# Mutating an antibody Fv against the putative DNA-binding transcriptional regulator AlpA

Target, AlpA from Roseobacteraceae (residues unprefixed): MRDLDGIRDVVQECIDALTNQVLATNHEPEPEYLTTREVAKITKYSVAALEAYRGKKGGPSFYRQGTNVRYRSDEVREWMEAAKFE

Starting Fv (heavy chain H:, light chain L:, each numbered sequentially): VH: EVQLVESGGALVQPGRSLRLSCAASGFTFDDDSMHWVRQAPGKGLEWVSGIGDAGDIKGYADSVKGRFTISRDNAKNSLYLQVNSLRAEDTALYYCVKDEELGSSDSPFYVAMAYWGQGTLVTVSS VL: DIVMTQFPLSLPVTPGEPASISCRSSQSLVNEFGNTLLDWYLQKPGQSPQLLIYLVSNRASGVPDRFSGSGSGTDFTLKISRVEAEDVGVYYCMQSLQWYTFGQGTRLEIK

The predicted pose of the binder on its target:
Amino acid sequence: MRDLDGIRDVVQECIDALTNQVLATNHEPEPEYLTTREVAKITKYSVAALEAYRGKKGGPSFYRQGTNVRYRSDEVREWMEAAKFE
Amino acid sequence: EVQLVESGGALVQPGRSLRLSCAASGFTFDDDSMHWVRQAPGKGLEWVSGIGDAGDIKGYADSVKGRFTISRDNAKNSLYLQVNSLRAEDTALYYCVKDEELGSSDSPFYVAMAYWGQGTLVTVSS
Amino acid sequence: DIVMTQFPLSLPVTPGEPASISCRSSQSLVNEFGNTLLDWYLQKPGQSPQLLIYLVSNRASGVPDRFSGSGSGTDFTLKISRVEAEDVGVYYCMQSLQWYTFGQGTRLEIK
Repeated sequence: MRDLDGIRDVVQECIDALTNQVLATNHEPEPEYLTTREVAKITKYSVAALEAYRGKKGGPSFYRQGTNVRYRSDEVREWMEAAKFE
Repeated sequence: EVQLVESGGALVQPGRSLRLSCAASGFTFDDDSMHWVRQAPGKGLEWVSGIGDAGDIKGYADSVKGRFTISRDNAKNSLYLQVNSLRAEDTALYYCVKDEELGSSDSPFYVAMAYWGQGTLVTVSS
Repeated sequence: DIVMTQFPLSLPVTPGEPASISCRSSQSLVNEFGNTLLDWYLQKPGQSPQLLIYLVSNRASGVPDRFSGSGSGTDFTLKISRVEAEDVGVYYCMQSLQWYTFGQGTRLEIK
């Protein structure tokens, strides 16, 4: 079980990964739209956990078209940063 | 390169069941929503069911709710449709369909049904 | 439920002439981003359907510029500026705002 400082370090690593992903796009810093699986990979949450959050408000904001779900990268970062202060 | 190959269609009596399969290749299967769209002989297109990339979001047309079940096995690159309690009006060519994310300066994201298989024929006859 | 209605259902056209196909939805197809979720598909004889136009007016890859889409809200039009023999087939509009619904199709034929 990680102590509080270890948890903060993991959250910061995820935030850095999201930031680096945006910077590597060779674009101005525009938000990207990510699939559930991409968000799981970056945040270290499981797909099942993100799915559960969609039903119970507590995860990142998401957008839907029919069977398709996308997350905006800056909103994922904001969500992760809020958890960092818990 | 994207290939979608349907199978499992057959001639069956009303009330019977079938399992339709779609083998996918040439893309990362887990990244895309998939659909079943059917076309009765001489008729138009009807969306039947769709499933999200993770398999958590599923949709059904009212005409098939409670009788049809969509599923996917991302490890096998396969999409399925379990079709139960078949009726004469379910007679159709069933297409496997893949969404594709399309870009536009005016749209934050958009997906459309860009890739279609050749279909598998289900005939329900007494 | 959103109903998609196409007109005409059958459209015989002389080669080289323009063609126009109408599609009407029972309710607005505009989503929360302000995008109108209306696509057009073509099914040529003996073939699977193919995406032709997405988001009302955007041509899919490989679609000739003689095809154009327009419309807003509930009323949409697909136009072919000069019909060619290869354009024969059935044209479908489709909404993706509330699940998915196709129109009944418009059969374009060369007379």

All structures and outcomes here were computed by a structure prediction model, and none was measured in a lab.

## Variant 1: H:G50K, H:F109I

This pair was predicted to be severely damaging, and the Fv could no longer be placed reliably. In the parent, H:F109 in CDR-H3 lay against Y33, Y63, Q65 and R70, a surface that isoleucine may cover poorly. Lysine also added bulk and charge near T67, so either mutation could have been responsible.

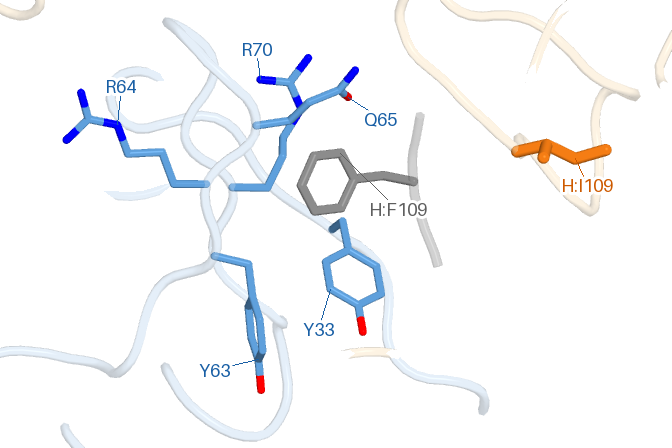
H:F109I overlaid on the parent's pose near Y33, Y63, Q65 and R70, with the old side chain gray, the new one orange and target residues blue. Here and below, any dashes link polar atoms that lie close in one sampled model; the text goes by what most predictions agree on, which may be fewer bonds.

## Variant 2: H:G52I, H:D99E

The result was a large predicted loss, with no dependable binding mode. H:G52 in CDR-H2 had grazed T67, while H:D99 in CDR-H3 hydrogen-bonded to N68. Isoleucine may have crowded the target loop, though the longer acid was also a suspect at this stage.

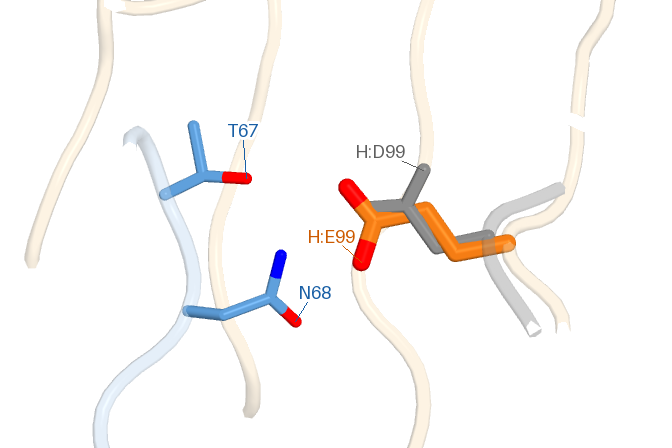
H:D99E overlaid on the parent's pose, beside T67 and N68.

## Variant 3: H:D31S, H:D99T

These mutations were predicted to impair binding, and the complex became uncertain. Serine could not reproduce the salt bridge from H:D31 in CDR-H1 to R37, and threonine may have been a poorer partner for N68.

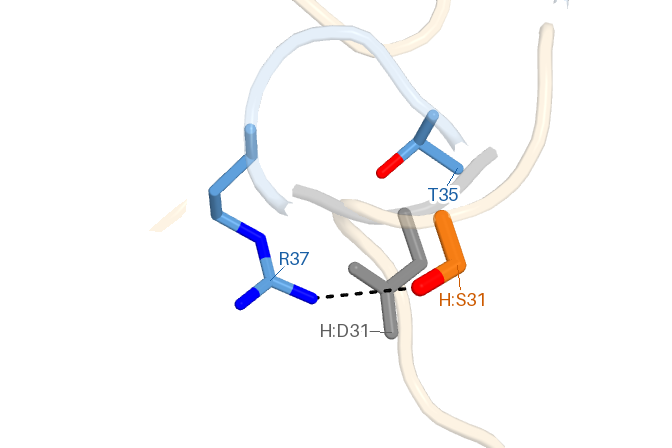
H:D31S with T35 and R37.

## Variant 4: H:G52Y, H:I57H, H:D99F

Predicted binding fell sharply, leaving no trustworthy pose. H:I57 in CDR-H2 had rested against R64, T67 and V69, and histidine made that position more polar. Tyrosine added a ring beside T67, and phenylalanine could not hydrogen-bond to N68.

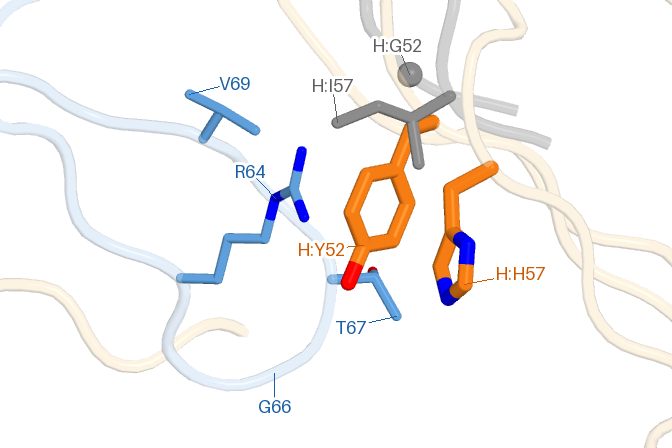
H:I57H and H:G52Y with R64, G66, T67 and V69.

## Variant 5: H:D56T, H:D99E

The pair was predicted to be tolerated, with no clear change, and was not kept. In CDR-H2, threonine removed an unfavorable charge beside E51 but also the salt bridge to R54, effects that may have canceled. H:E99 still bonded to N68, which pointed to H:G52I as the likelier problem in variant 2.

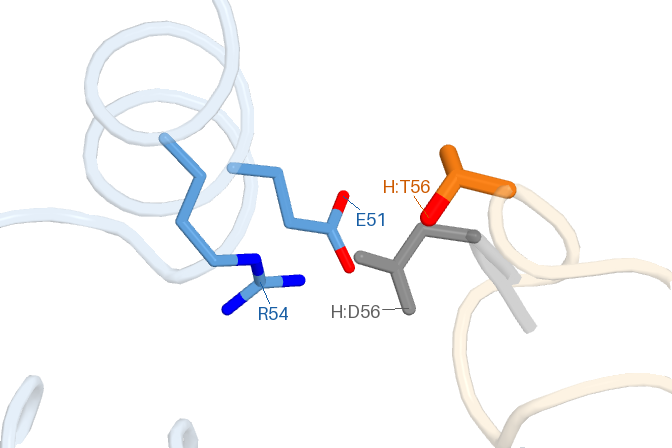
H:D56T with E51 and R54.

## Variant 6: H:H35Y, H:D53G, H:A54G, L:F33L

This set was predicted to be damaging and gave no reliable complex. The heavy-chain positions had only brushed the target, whereas L:F33 in CDR-L1 leaned on Y63. Losing that ring, crowding T67 with tyrosine or loosening CDR-H2 with glycines could each have contributed.

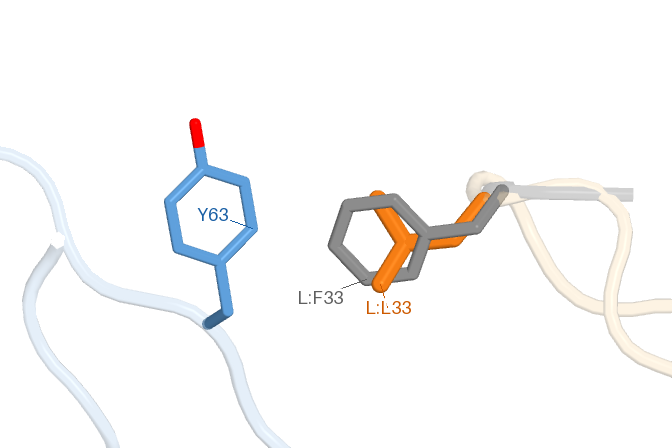
L:F33L overlaid on the parent's pose, next to Y63.

## Variant 7: H:D56Y, H:D106R

The combination was predicted to be advantageous and became the parent. H:Y56 gave up the R54 salt bridge but lay across V47, A48 and E51, plausibly replacing charge repulsion with useful packing on the helix. Position H:106 in CDR-H3 made no lasting contact before or after, although its share of the gain was not isolated.

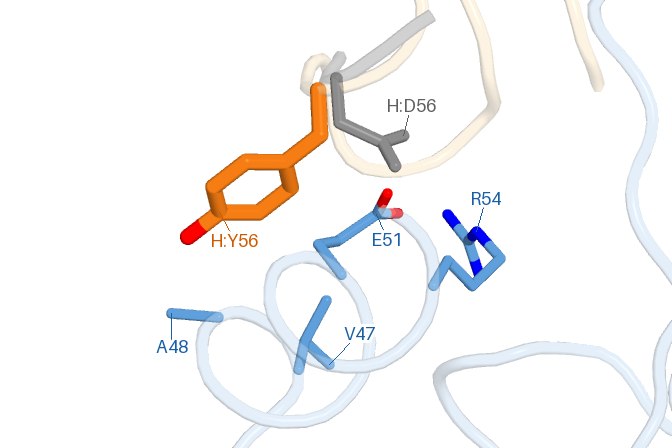
H:D56Y with V47, A48, E51 and R54.

## Variant 8: H:I57Y, H:P108F, H:V111F

Adding these aromatics brought a predicted loss. H:Y57 reached R64 but left T67, and H:F108 only skimmed Y33, where proline had sat snugly. H:F111 traded side-chain contact with Q65 for R70, and L:Y100 lost its bond to the T67 backbone. The larger rings may have disturbed a close fit.

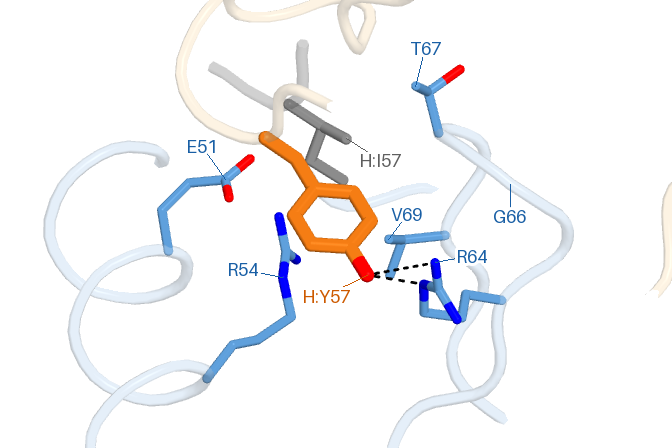
H:I57Y with surrounding target residues, including R64, T67 and V69.

## Variant 9: H:D53N, H:Y56M, L:E32Y, L:S96G

These changes were predicted to impair binding. H:M56 touched E51 but not V47 or A48, and hydrogen bonds from H:S33 to the T67 backbone and from H:D99 to N68 disappeared, possibly explaining the decline. L:Y32 kept contact with Y63, L:G96 bonded to Q65 through its backbone, and position H:53 stayed unengaged.

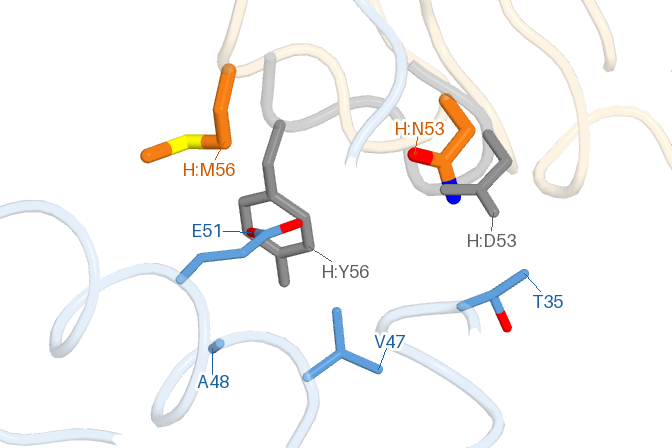
H:Y56M and H:D53N with T35, V47, A48 and E51.

## Variant 10: H:D53S, H:D99G, L:L37F

A steep predicted loss followed, and the pose was unresolved. Glycine removed the side chain that bonded to N68, while phenylalanine enlarged a CDR-L1 residue at the edge of Q65. H:D53 had no stable target contact to lose.

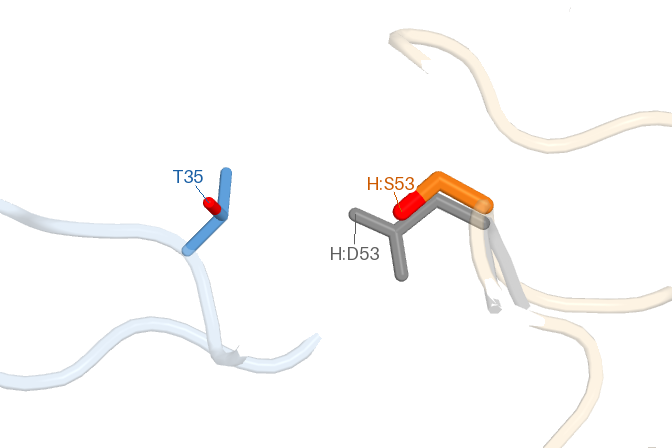
H:D53S overlaid on the parent's pose, near T35.

## Variant 11: H:E101W, H:Y110S, H:V111E, L:F33I

The variant was predicted to be highly damaging, with no convincing docked structure. It removed the acid that paired H:E101 with R70, the H:Y110 ring against Q65, and the L:F33 ring against Y33 and Y63. It also charged H:111 beside Q65 and N68, so no single cause stood out.

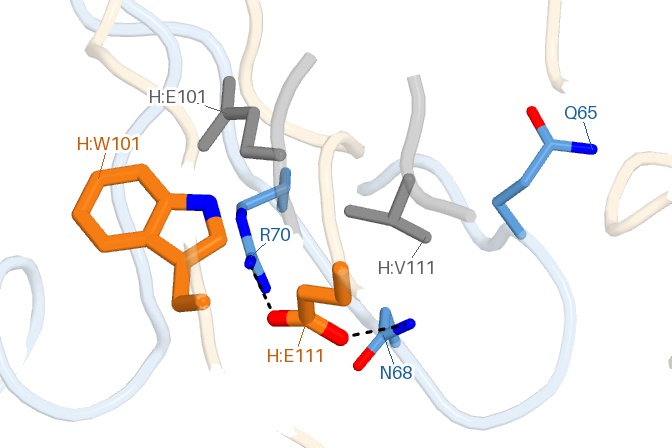
H:V111E and H:E101W with Q65, N68 and R70.

## Variant 12: H:V111E, L:F33W

This pair amounted to a predicted loss. H:E111 formed a salt bridge with R70 but lost valine's packing and backbone hydrogen bond at Q65, and L:S96 also let go of Q65. L:W33 retained Y63 but not Y33. The new ion pair apparently did not compensate.

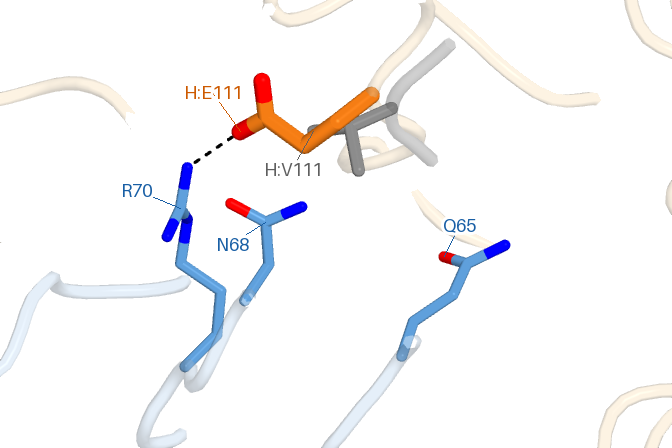
H:V111E with Q65, N68 and R70.

## Variant 13: H:G52L, H:D99L, H:Y110R

These mutations were predicted to impair binding greatly, and no pose was credible. H:L99 could not hydrogen-bond to N68, and arginine replaced the ring beside Q65. Every enlargement of H:G52 had now fared badly, suggesting little room near T67, although each came with a change at H:99.

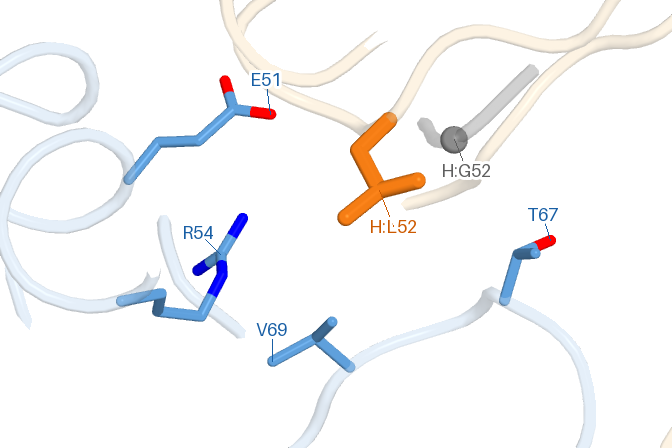
H:G52L with E51, R54, T67 and V69.

## Variant 14: H:Y110N, L:L37H, L:L97I

This set was predicted to improve binding and was carried forward. Where leucine had only grazed Q65, L:H37 nestled against it and made a hydrogen bond, a good match for an amide. L:I97 came faintly into contact with Q65, while H:N110 and H:V111 disengaged from the target.

Elsewhere, H:R106 gained a salt bridge to E30, H:P108 reached R70 and H:I57 regained R64. The benefit may therefore have come from a broader resettling of the loops.

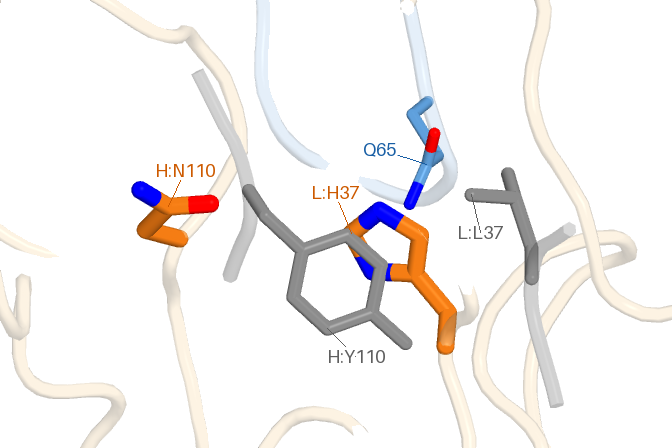
L:L37H and H:Y110N around Q65.

## Variant 15: H:I57V, H:S105I, H:F109S

The predicted loss was large, and the binding mode became unclear. H:F109 had by now spread over Y63, R64, Q65, N68, V69 and R70, far more than serine could cover, making it the leading suspect. Valine also shortened H:57, and isoleucine may have disturbed the backbone hydrogen bond between H:S105 and Y33.

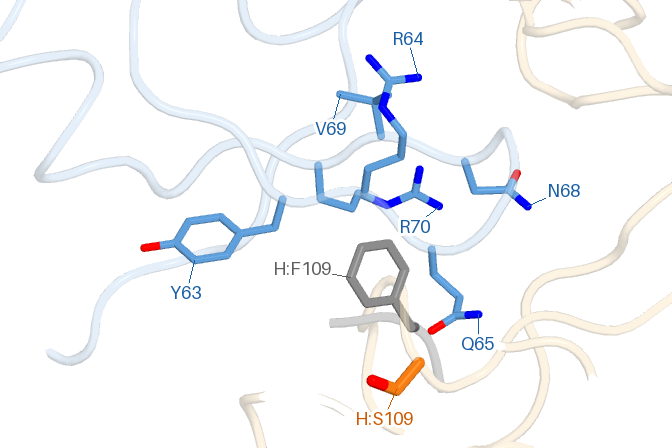
H:F109S with Y63, R64, Q65, N68, V69 and R70.

## Variant 16: H:D99E, H:S105T, L:W99Y, L:Y100L

Together these gave a predicted gain, and the variant became the parent. In CDR-L3, L:Y99 preserved tryptophan's contact with G66 and T67 and added a hydrogen bond to R64, a plausible source of improvement. H:E99 held on to N68. However, H:T105 lost Y33, L:L100 lost G66 and T67, and H:Y56 slipped off V47, so the contacts explained the gain only partly.

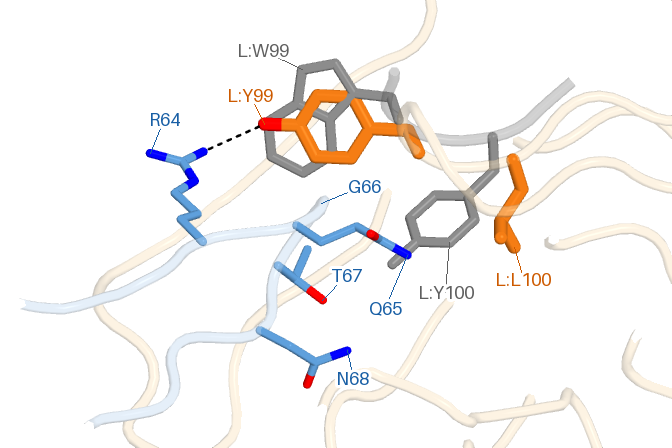
L:W99Y and L:Y100L with R64, Q65, G66, T67 and N68.

## Variant 17: H:S33T, L:Y99R

The pair was predicted to be damaging. In CDR-H1, threonine kept serine's hydrogen bond to N68 but not the one to T67. L:R99 lost tyrosine's contacts with R64, G66 and T67, perhaps because R64 repelled it.

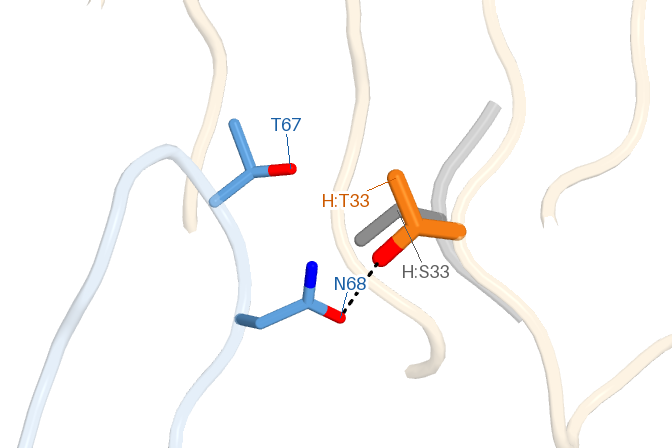
H:S33T with T67 and N68.

## Variant 18: H:I57Y, H:F109E

This combination was predicted to be severely damaging and could not be positioned with confidence. Glutamate might have paired with a nearby arginine, but it lacked phenylalanine's broad nonpolar face. Tyrosine again added bulk where H:I57 fitted against R64, T67 and V69.

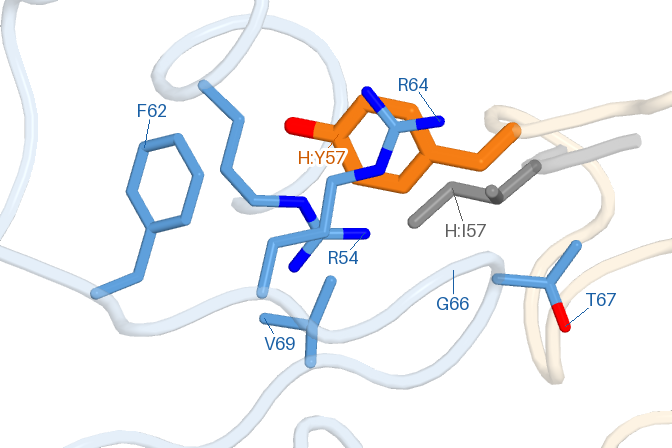
H:I57Y with nearby target residues, including R64, T67 and V69.

## What the predictions favor against AlpA

The best design was variant 16, which also carried the mutations of variants 7 and 14. Its modelled interface was confident, and its predicted binding was much better than that of the starting Fv.

Final Fv: VH: EVQLVESGGALVQPGRSLRLSCAASGFTFDDDSMHWVRQAPGKGLEWVSGIGDAGYIKGYADSVKGRFTISRDNAKNSLYLQVNSLRAEDTALYYCVKEEELGSTRSPFNVAMAYWGQGTLVTVSS VL: DIVMTQFPLSLPVTPGEPASISCRSSQSLVNEFGNTHLDWYLQKPGQSPQLLIYLVSNRASGVPDRFSGSGSGTDFTLKISRVEAEDVGVYYCMQSIQYLTFGQGTRLEIK

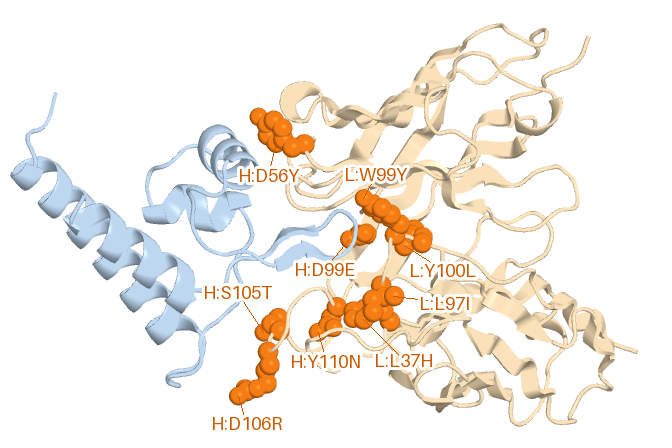
The final complex, with the target pale blue, the Fv pale orange and side chains that differ from the start as orange spheres.

The predictions favored a close grip on the strands and turn from Y63 to R70. That meant phenylalanine at H:109 across the strands, isoleucine at H:57 against R64, T67 and V69, and tyrosine at L:99 covering the turn while bonding to R64. The polar residues there were matched by hydrogen-bond partners: L:H37 and L:N31 for Q65, H:S33 for T67 and N68, and aspartate or glutamate at H:99 for N68.

Around that core, the favored design paired H:D31 with R37, H:E101 with R70 and H:R106 with E30. It placed a neutral tyrosine at H:56 against E51, with L:F33 and H:P108 against Y33.

The predictions argued against enlarging H:G52 or H:I57, removing the ring at H:109, dropping the acid at H:99, putting arginine at L:99, or trading Q65 contacts for another salt bridge. Because every variant combined mutations, these preferences remain inferences about the individual positions.